The target is the putative ribosomal N-acetyltransferase YdaF from Jeotgalicoccus, possibly just one domain of it.

Target sequence: MTIKIDDTLELKQVQTDEYEALYKLVDSNRTQLREWLPWVDYMSSPGQYVPIIKDWIEMNDAHESKTLGVYYNGELAGMCGFNRIVGLSRRAEIGYWLAEAYTGKGIMNRAVTGLIDYGFDKMGLHRIEIVAGVENKKSRKIPERLKFKQEAVMKDYEFLYDHYHDCALYRMLKPEWLTLN

Starting minibinder: MLLKAQLGDEIIEADVPDEKVARAQSEEDLAELTIIFKFKENFEEMSEAGQKLAARFLNLYFLR

This is the structural model for those sequences.
């Protein structure tokens, strides 16, 4: 599965033989990724990514999620996709992360824009959501720049290491998106 | 503390730190801890099917 964004950027399914590249990308970015992604602490060796990638492929094929790699000039730079798809309600949630070296280039903004287009045009979605910790300033900039409406602050929404934290809920509806774009 | 949990058709077993066990509030919490620590500490002991189910269980947190 491949979503071509532009000449430098595409979202595509990570293959099982890329497990070492994924490990190295995460391992070299542990400090910033673990701030909001606690699973980083569970991943101590490249081989652990093999069953993870296989499960992404299965879930993508089953339409339960769409977990894709962000490839900038052919190199894996991060991940972007639909964490969860509620098909009967035509609703899905987007999540993403980007390695530090690829930040500040508009990459994730373009990747998320392309994924939204795909979700509304090809998947028949009506509602797309982004959830981010209220203190996750970097992640919150994406829905804000894309003109998502913040519908809520969800109190104690996630357990993160040793405490609960609040999350902001952002939404985009297909008619709203078509008006903006 | 040595804990057991059902993962698909198999029972897995992992040594979970006592302080994490003490903070668990349900049987589901204990099962989650068992899966996490098996995957973290003893990944190679799991069957391929078990590794896949554990990976699926953990996938909820990969993108944020």

All structures and binding outcomes described here are computed predictions, not measurements.

Does a candidate with the binder mutations F39E and N59Y hold on to the target more tightly than the starting design, our initial reference? Seemingly not; its predicted grip loosens greatly. In the reference, F39 on the binder's second helix rests against target M43 and Q48 and makes a backbone hydrogen bond with Q48, while N59 on the third helix has no lasting contact. The candidate cannot be placed on the target with confidence. Putting a charge where a nonpolar ring sat is a plausible cause, though N59Y may contribute.

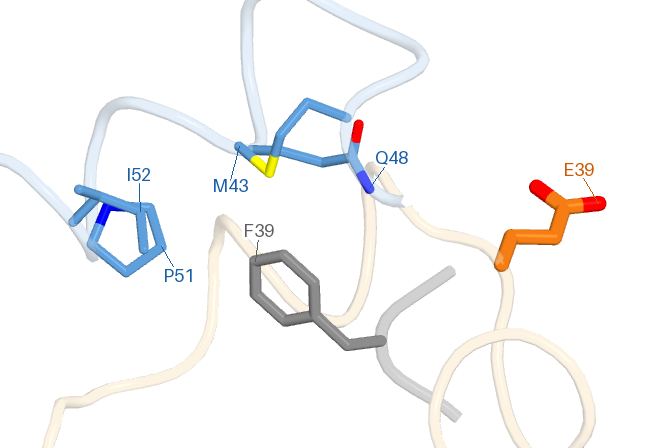
F39E overlaid on the reference pose near target M43, Q48, P51 and I52, with the old side chain gray, the new one orange and target residues blue. Throughout, dashed lines are the polar contacts of just the one model drawn; the text counts only contacts that most of the models share.

Does binding get worse or better with I36E and F43Y? Worse, the model suggests. Binder I36 lies against target Y42, and F43, in the loop after the second helix, lies against target Q48 and P51. Both mutations add polarity to these packing contacts, one through a carboxylate and the other through a hydroxyl. No reliable pose emerges, and either could be responsible.

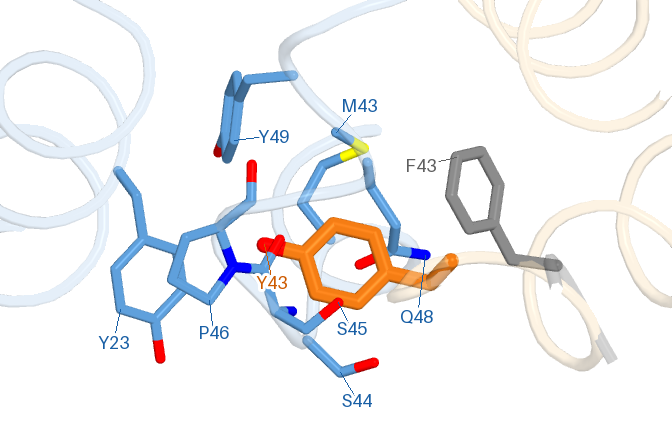
F43Y overlaid on the reference pose near target M43, S44, S45, P46 and Q48.

Do I36V, K40I and L58G together weaken or strengthen the association? They are predicted to weaken it sharply. All three original binder residues touch target Y42, two from the second helix and L58 from the third. Valine shortens one side chain, isoleucine replaces a long, flexible one, and glycine removes one entirely while tending to destabilize helices. The candidate has no convincing bound arrangement, perhaps because the packing around Y42 is dismantled.

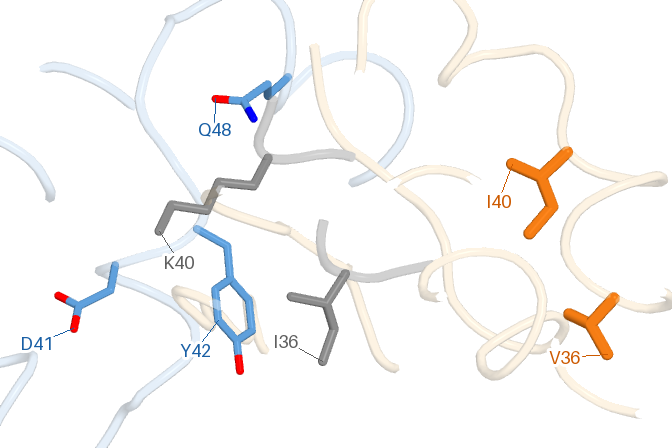
K40I and I36V overlaid on the reference pose near target D41, Y42 and Q48.

Compared with the reference, does F39Q improve binding? No, predicted binding declines steeply. Again there is no dependable pose, and this time a single mutation is responsible. Glutamine is uncharged and could still make a backbone hydrogen bond, so the likely loss is the large nonpolar ring against target M43 and Q48. That reading also fits the F39E candidate.

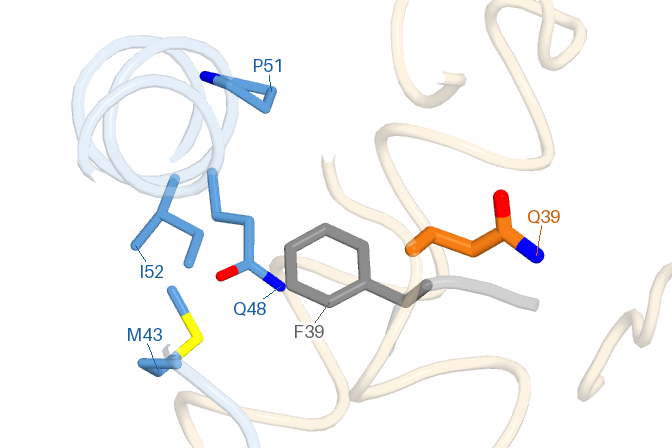
F39Q beside target M43, Q48, P51 and I52.

What are F39L, Y61F and L63I likely to do to binding? They are expected to diminish it greatly. Leucine keeps binder position 39 nonpolar but gives up the ring. Y61, which has no regular target contact, loses its hydroxyl. L63, in the binder's tail, sits against target M79, C80, G95 and Y96 with a backbone hydrogen bond to N83, and isoleucine moves its branch closer to the backbone. The model finds no trustworthy pose. Shape may matter as much as hydrophobicity here, but the three effects cannot be separated.

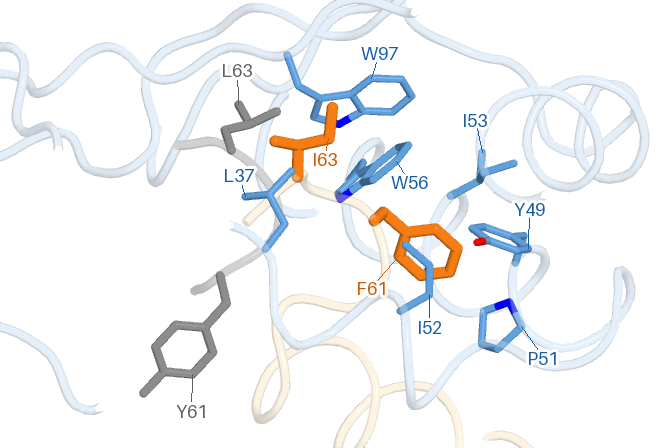
L63I and Y61F overlaid on the reference pose, with target residues including L37, I52, W56 and W97.

Does the candidate with E28D and F37E grip the target more tightly? Seemingly yes, in the prediction, and it becomes the reference. Both positions are on the binder's second helix, and neither has a steady target contact before or after. Elsewhere, binder K40 gains a backbone hydrogen bond with target S44. Replacing a greasy ring outside the interface with a charged group may suit the helix surface, but the contacts do not show which mutation helps.

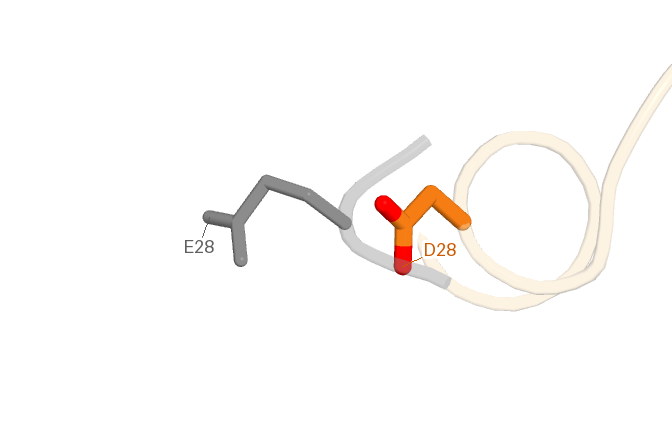
E28D, with no target residue near enough to be drawn.

Is binding worse or better with I36L and A49E? Most likely better, by the model, so both are carried forward into a new reference. L36 packs against target Y42 as isoleucine did, and position 49 on the third helix stays out of steady contact. The pose shifts: binder K20 now hydrogen bonds to target Y42, and binder R23 meets target F159 and hydrogen bonds to the backbone of Y161. In exchange, binder F39 leaves target Y42, binder F43 leaves target P51, and binder E48 loses its salt bridge to target K54. Leucine and glutamate both suit helices and may help settle the new arrangement, though neither can be credited alone.

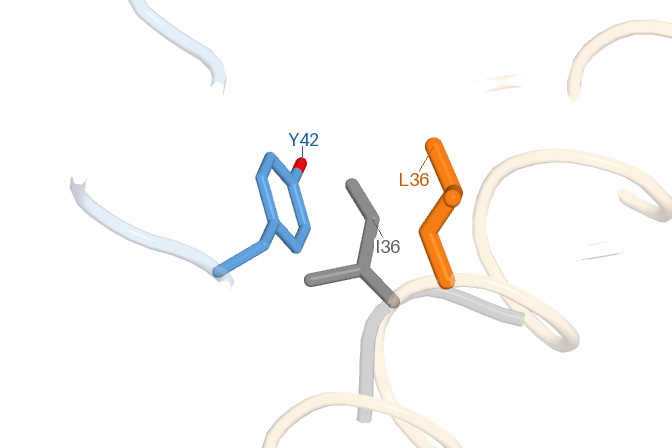
I36L beside target Y42.

Do L36Y, L58E and F62E weaken or strengthen the association? They weaken it severely in the prediction. The binder adopts a different pose, in which Y36 has no lasting contact to replace the one with target Y42. L58 lies against target Y42 and I52 in the reference, whereas E58 only grazes target R84. Binder F62 nestles among target W39, I52 and W56; E62 keeps just the backbone hydrogen bond to W39 and brings its negative charge near target E158. Lost hydrophobic packing and charge repulsion probably both contribute.

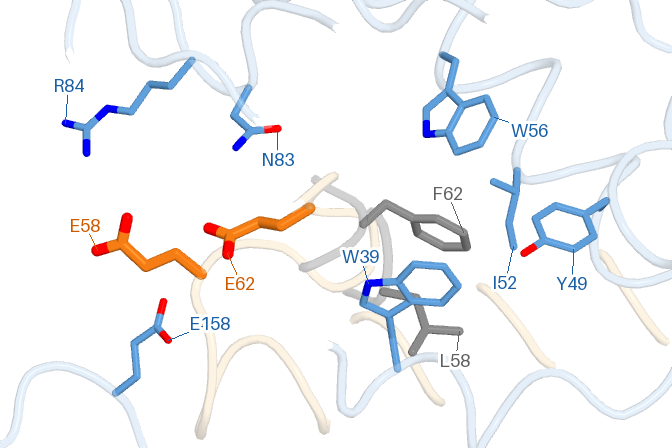
F62E and L58E, with target residues including W39, I52, W56, R84 and E158.

Set against the reference, does E41Q improve binding? No, predicted binding is on a par, and the mutation is not adopted. Neither side chain at this position on the second helix engages the target steadily, so its charge seems to matter little. Binder K40 gains a hydrogen bond to the backbone of target D41, while binder N59 and F62 lose their packing against target W56.

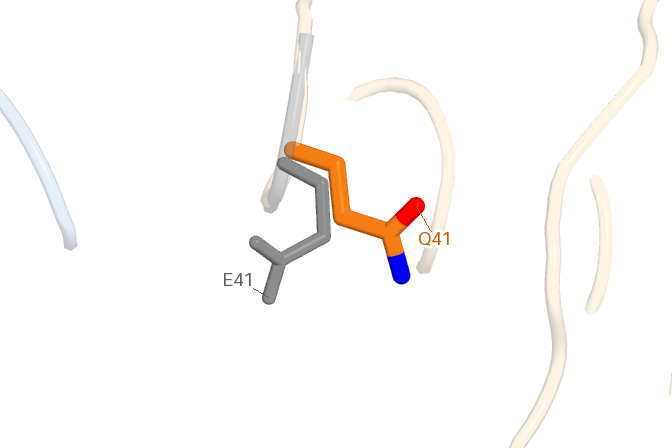
E41Q, with no target residue close enough to show.

What should we expect K4R and Q25I to do to binding? The model has them diminishing it drastically. K4 is on the binder's first strand and Q25 is in a loop, and neither holds a target contact in the reference. Yet the candidate has no credible pose. The contacts do not explain this result, although an effect on the binder's own fold is possible.

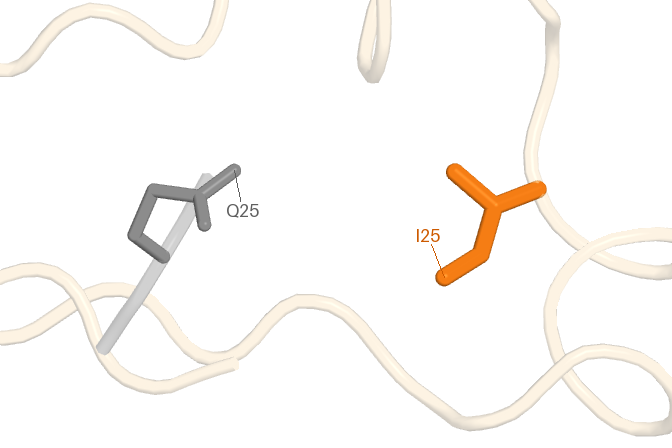
Q25I overlaid on the reference pose, with no target residue within drawing range.

Does the candidate with L36Q and F43L hold the target more tightly? Seemingly not; its modelled grip is far looser. Binder Q36 still lies against target Y42 and even hydrogen bonds to it, while L43 keeps target Q48 but loses the contact F43 makes with G47. The pose shifts, bringing binder K52 against target D55 and binder L60 against target W39 and I52. However, binder K20 loses target Y42, and binder R23 loses target F159 and Y161. The new contacts apparently cannot make up for those lost, and either mutation could be driving the shift.

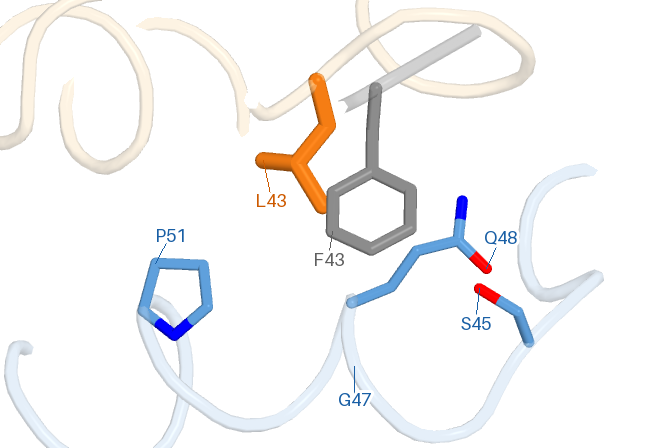
F43L near target S45, G47, Q48 and P51.

Does binding get worse or better with L53A? Better, according to the prediction, and this candidate takes over as the reference. Position 53 on the third helix has no steady target contact with either side chain, so the effect is presumably indirect, perhaps a change in how the helix sits. Binder R23 trades target Y161 and D162 for a hydrogen bond to Y164, and binder F62 moves from target W56 to P38 and Y42.

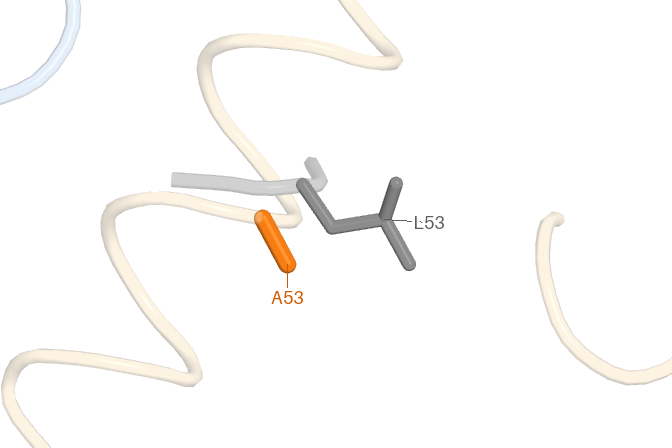
L53A, with no target residue near enough to appear.

Do A5V, Q25I and E41Q weaken or strengthen the association? They are predicted to strengthen it, and all three enter the reference. None makes a lasting target contact before or after, but binder F62 returns to target W56 and leaves P38 and Y42. Since the previous gain came with the opposite move, that switch is a poor explanation. E41Q was neutral alone and Q25I accompanied a large decline with K4R, which casts suspicion on K4R. The background has changed since, however, so this neither settles that case nor gives A5V the credit.

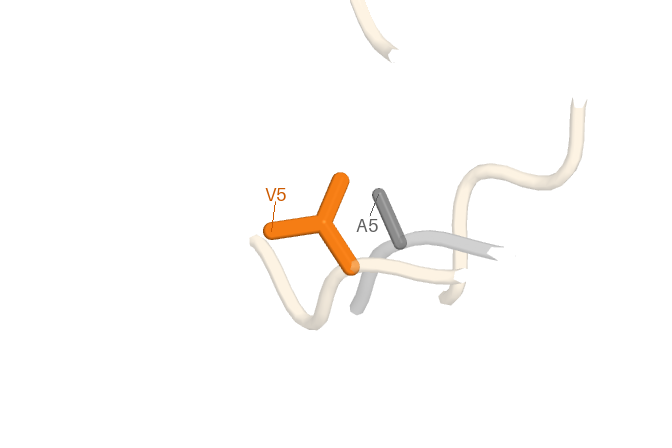
A5V on the binder's first strand, with no target residue close enough to draw.

Compared with the reference, do E37W and Y61L improve binding? No, computed binding falls a long way. Binder E37 only brushes target Y42, whereas W37 packs against it. Binder Y61 makes a backbone hydrogen bond with target W39, which L61 exchanges for packing. Binder F43, N59 and L60 also gain contacts, with target P51, W56 and N83 respectively. But binder K20 and L58 both lose target Y42, and binder K52 loses its salt bridge to target E58. The bulky tryptophan may displace better partners of Y42, though Y61L could matter too.

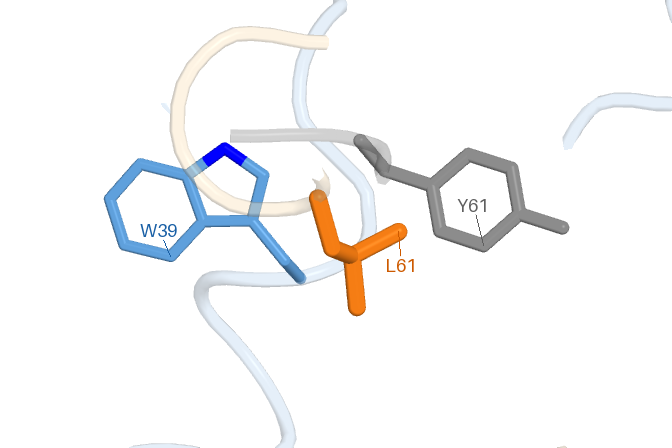
Y61L beside target W39.

What are A55Y and F62W likely to do to binding? They are expected to diminish it greatly, and the reference stays. Binder A55, on the third helix, fits against target P51 and I52. Binder F62 sits among target W39, W56 and W97, with a backbone hydrogen bond to W39. Both mutations add bulk, and the model cannot settle on a pose. Crowding at one or both sites is a reasonable inference.

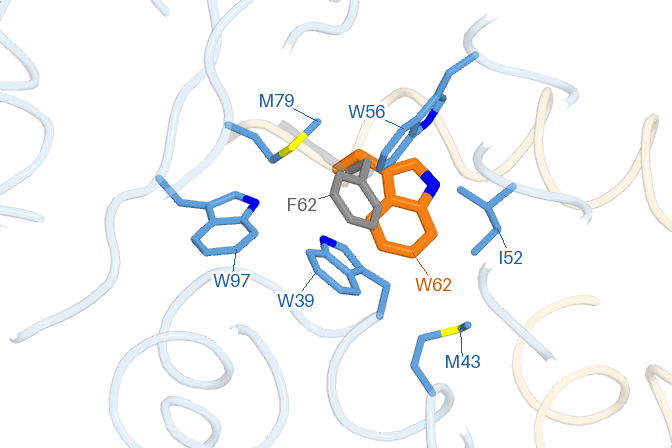
F62W, with target residues including W39, I52, W56 and W97.

The best design overall carries A5V, Q25I, E28D, I36L, F37E, E41Q, A49E and L53A. It is predicted to bind far better than the start, with a confidently modelled interface.

Final sequence: MLLKVQLGDEIIEADVPDEKVARAISEDDLAELTILEKFKQNFEEMSEEGQKAAARFLNLYFLR

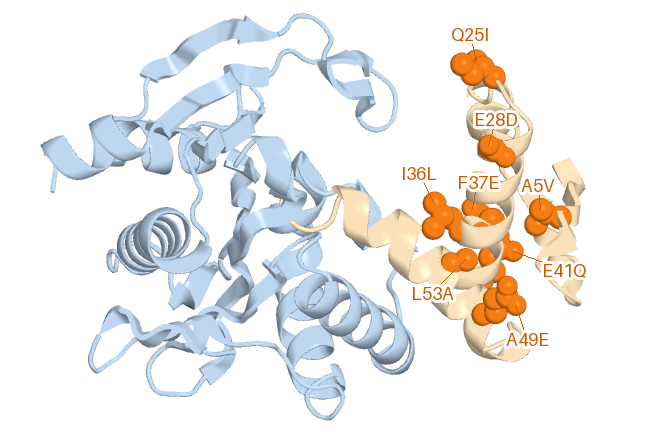
The final complex, with the target pale blue, the binder pale orange and the side chains that differ from the start as orange spheres.

The predictions favor a closely fitted, largely nonpolar core. The clearest preference is phenylalanine at binder position 39, against target M43, Q48 and P51. With support only from combined mutations, they also favor F43 against target G47 and Q48, leucines at 36 and 58 alongside K40 around target Y42, a small A55 against target P51 and I52, and F62 among the target's tryptophans. Binder L63 fits against target T67, M79, G81, N83 and G95.

Around this core, the favored design has polar contacts. Binder K20, R23 and N59 hydrogen bond to target Y42, Y164 and D55 respectively, and binder Y61 and F62 make backbone hydrogen bonds with target W39. Positive side chains meet the target's acids: binder K52 and R56 at E58 and D55, and binder R64 at E93 and E158.

The predictions discourage polar or charged replacements in the core, extra bulk at 55 and 62 together, and new contacts that come at the expense of established ones. Every predicted gain comes from keeping the core's chemistry while changing positions outside the direct contacts, although such changes can also do harm.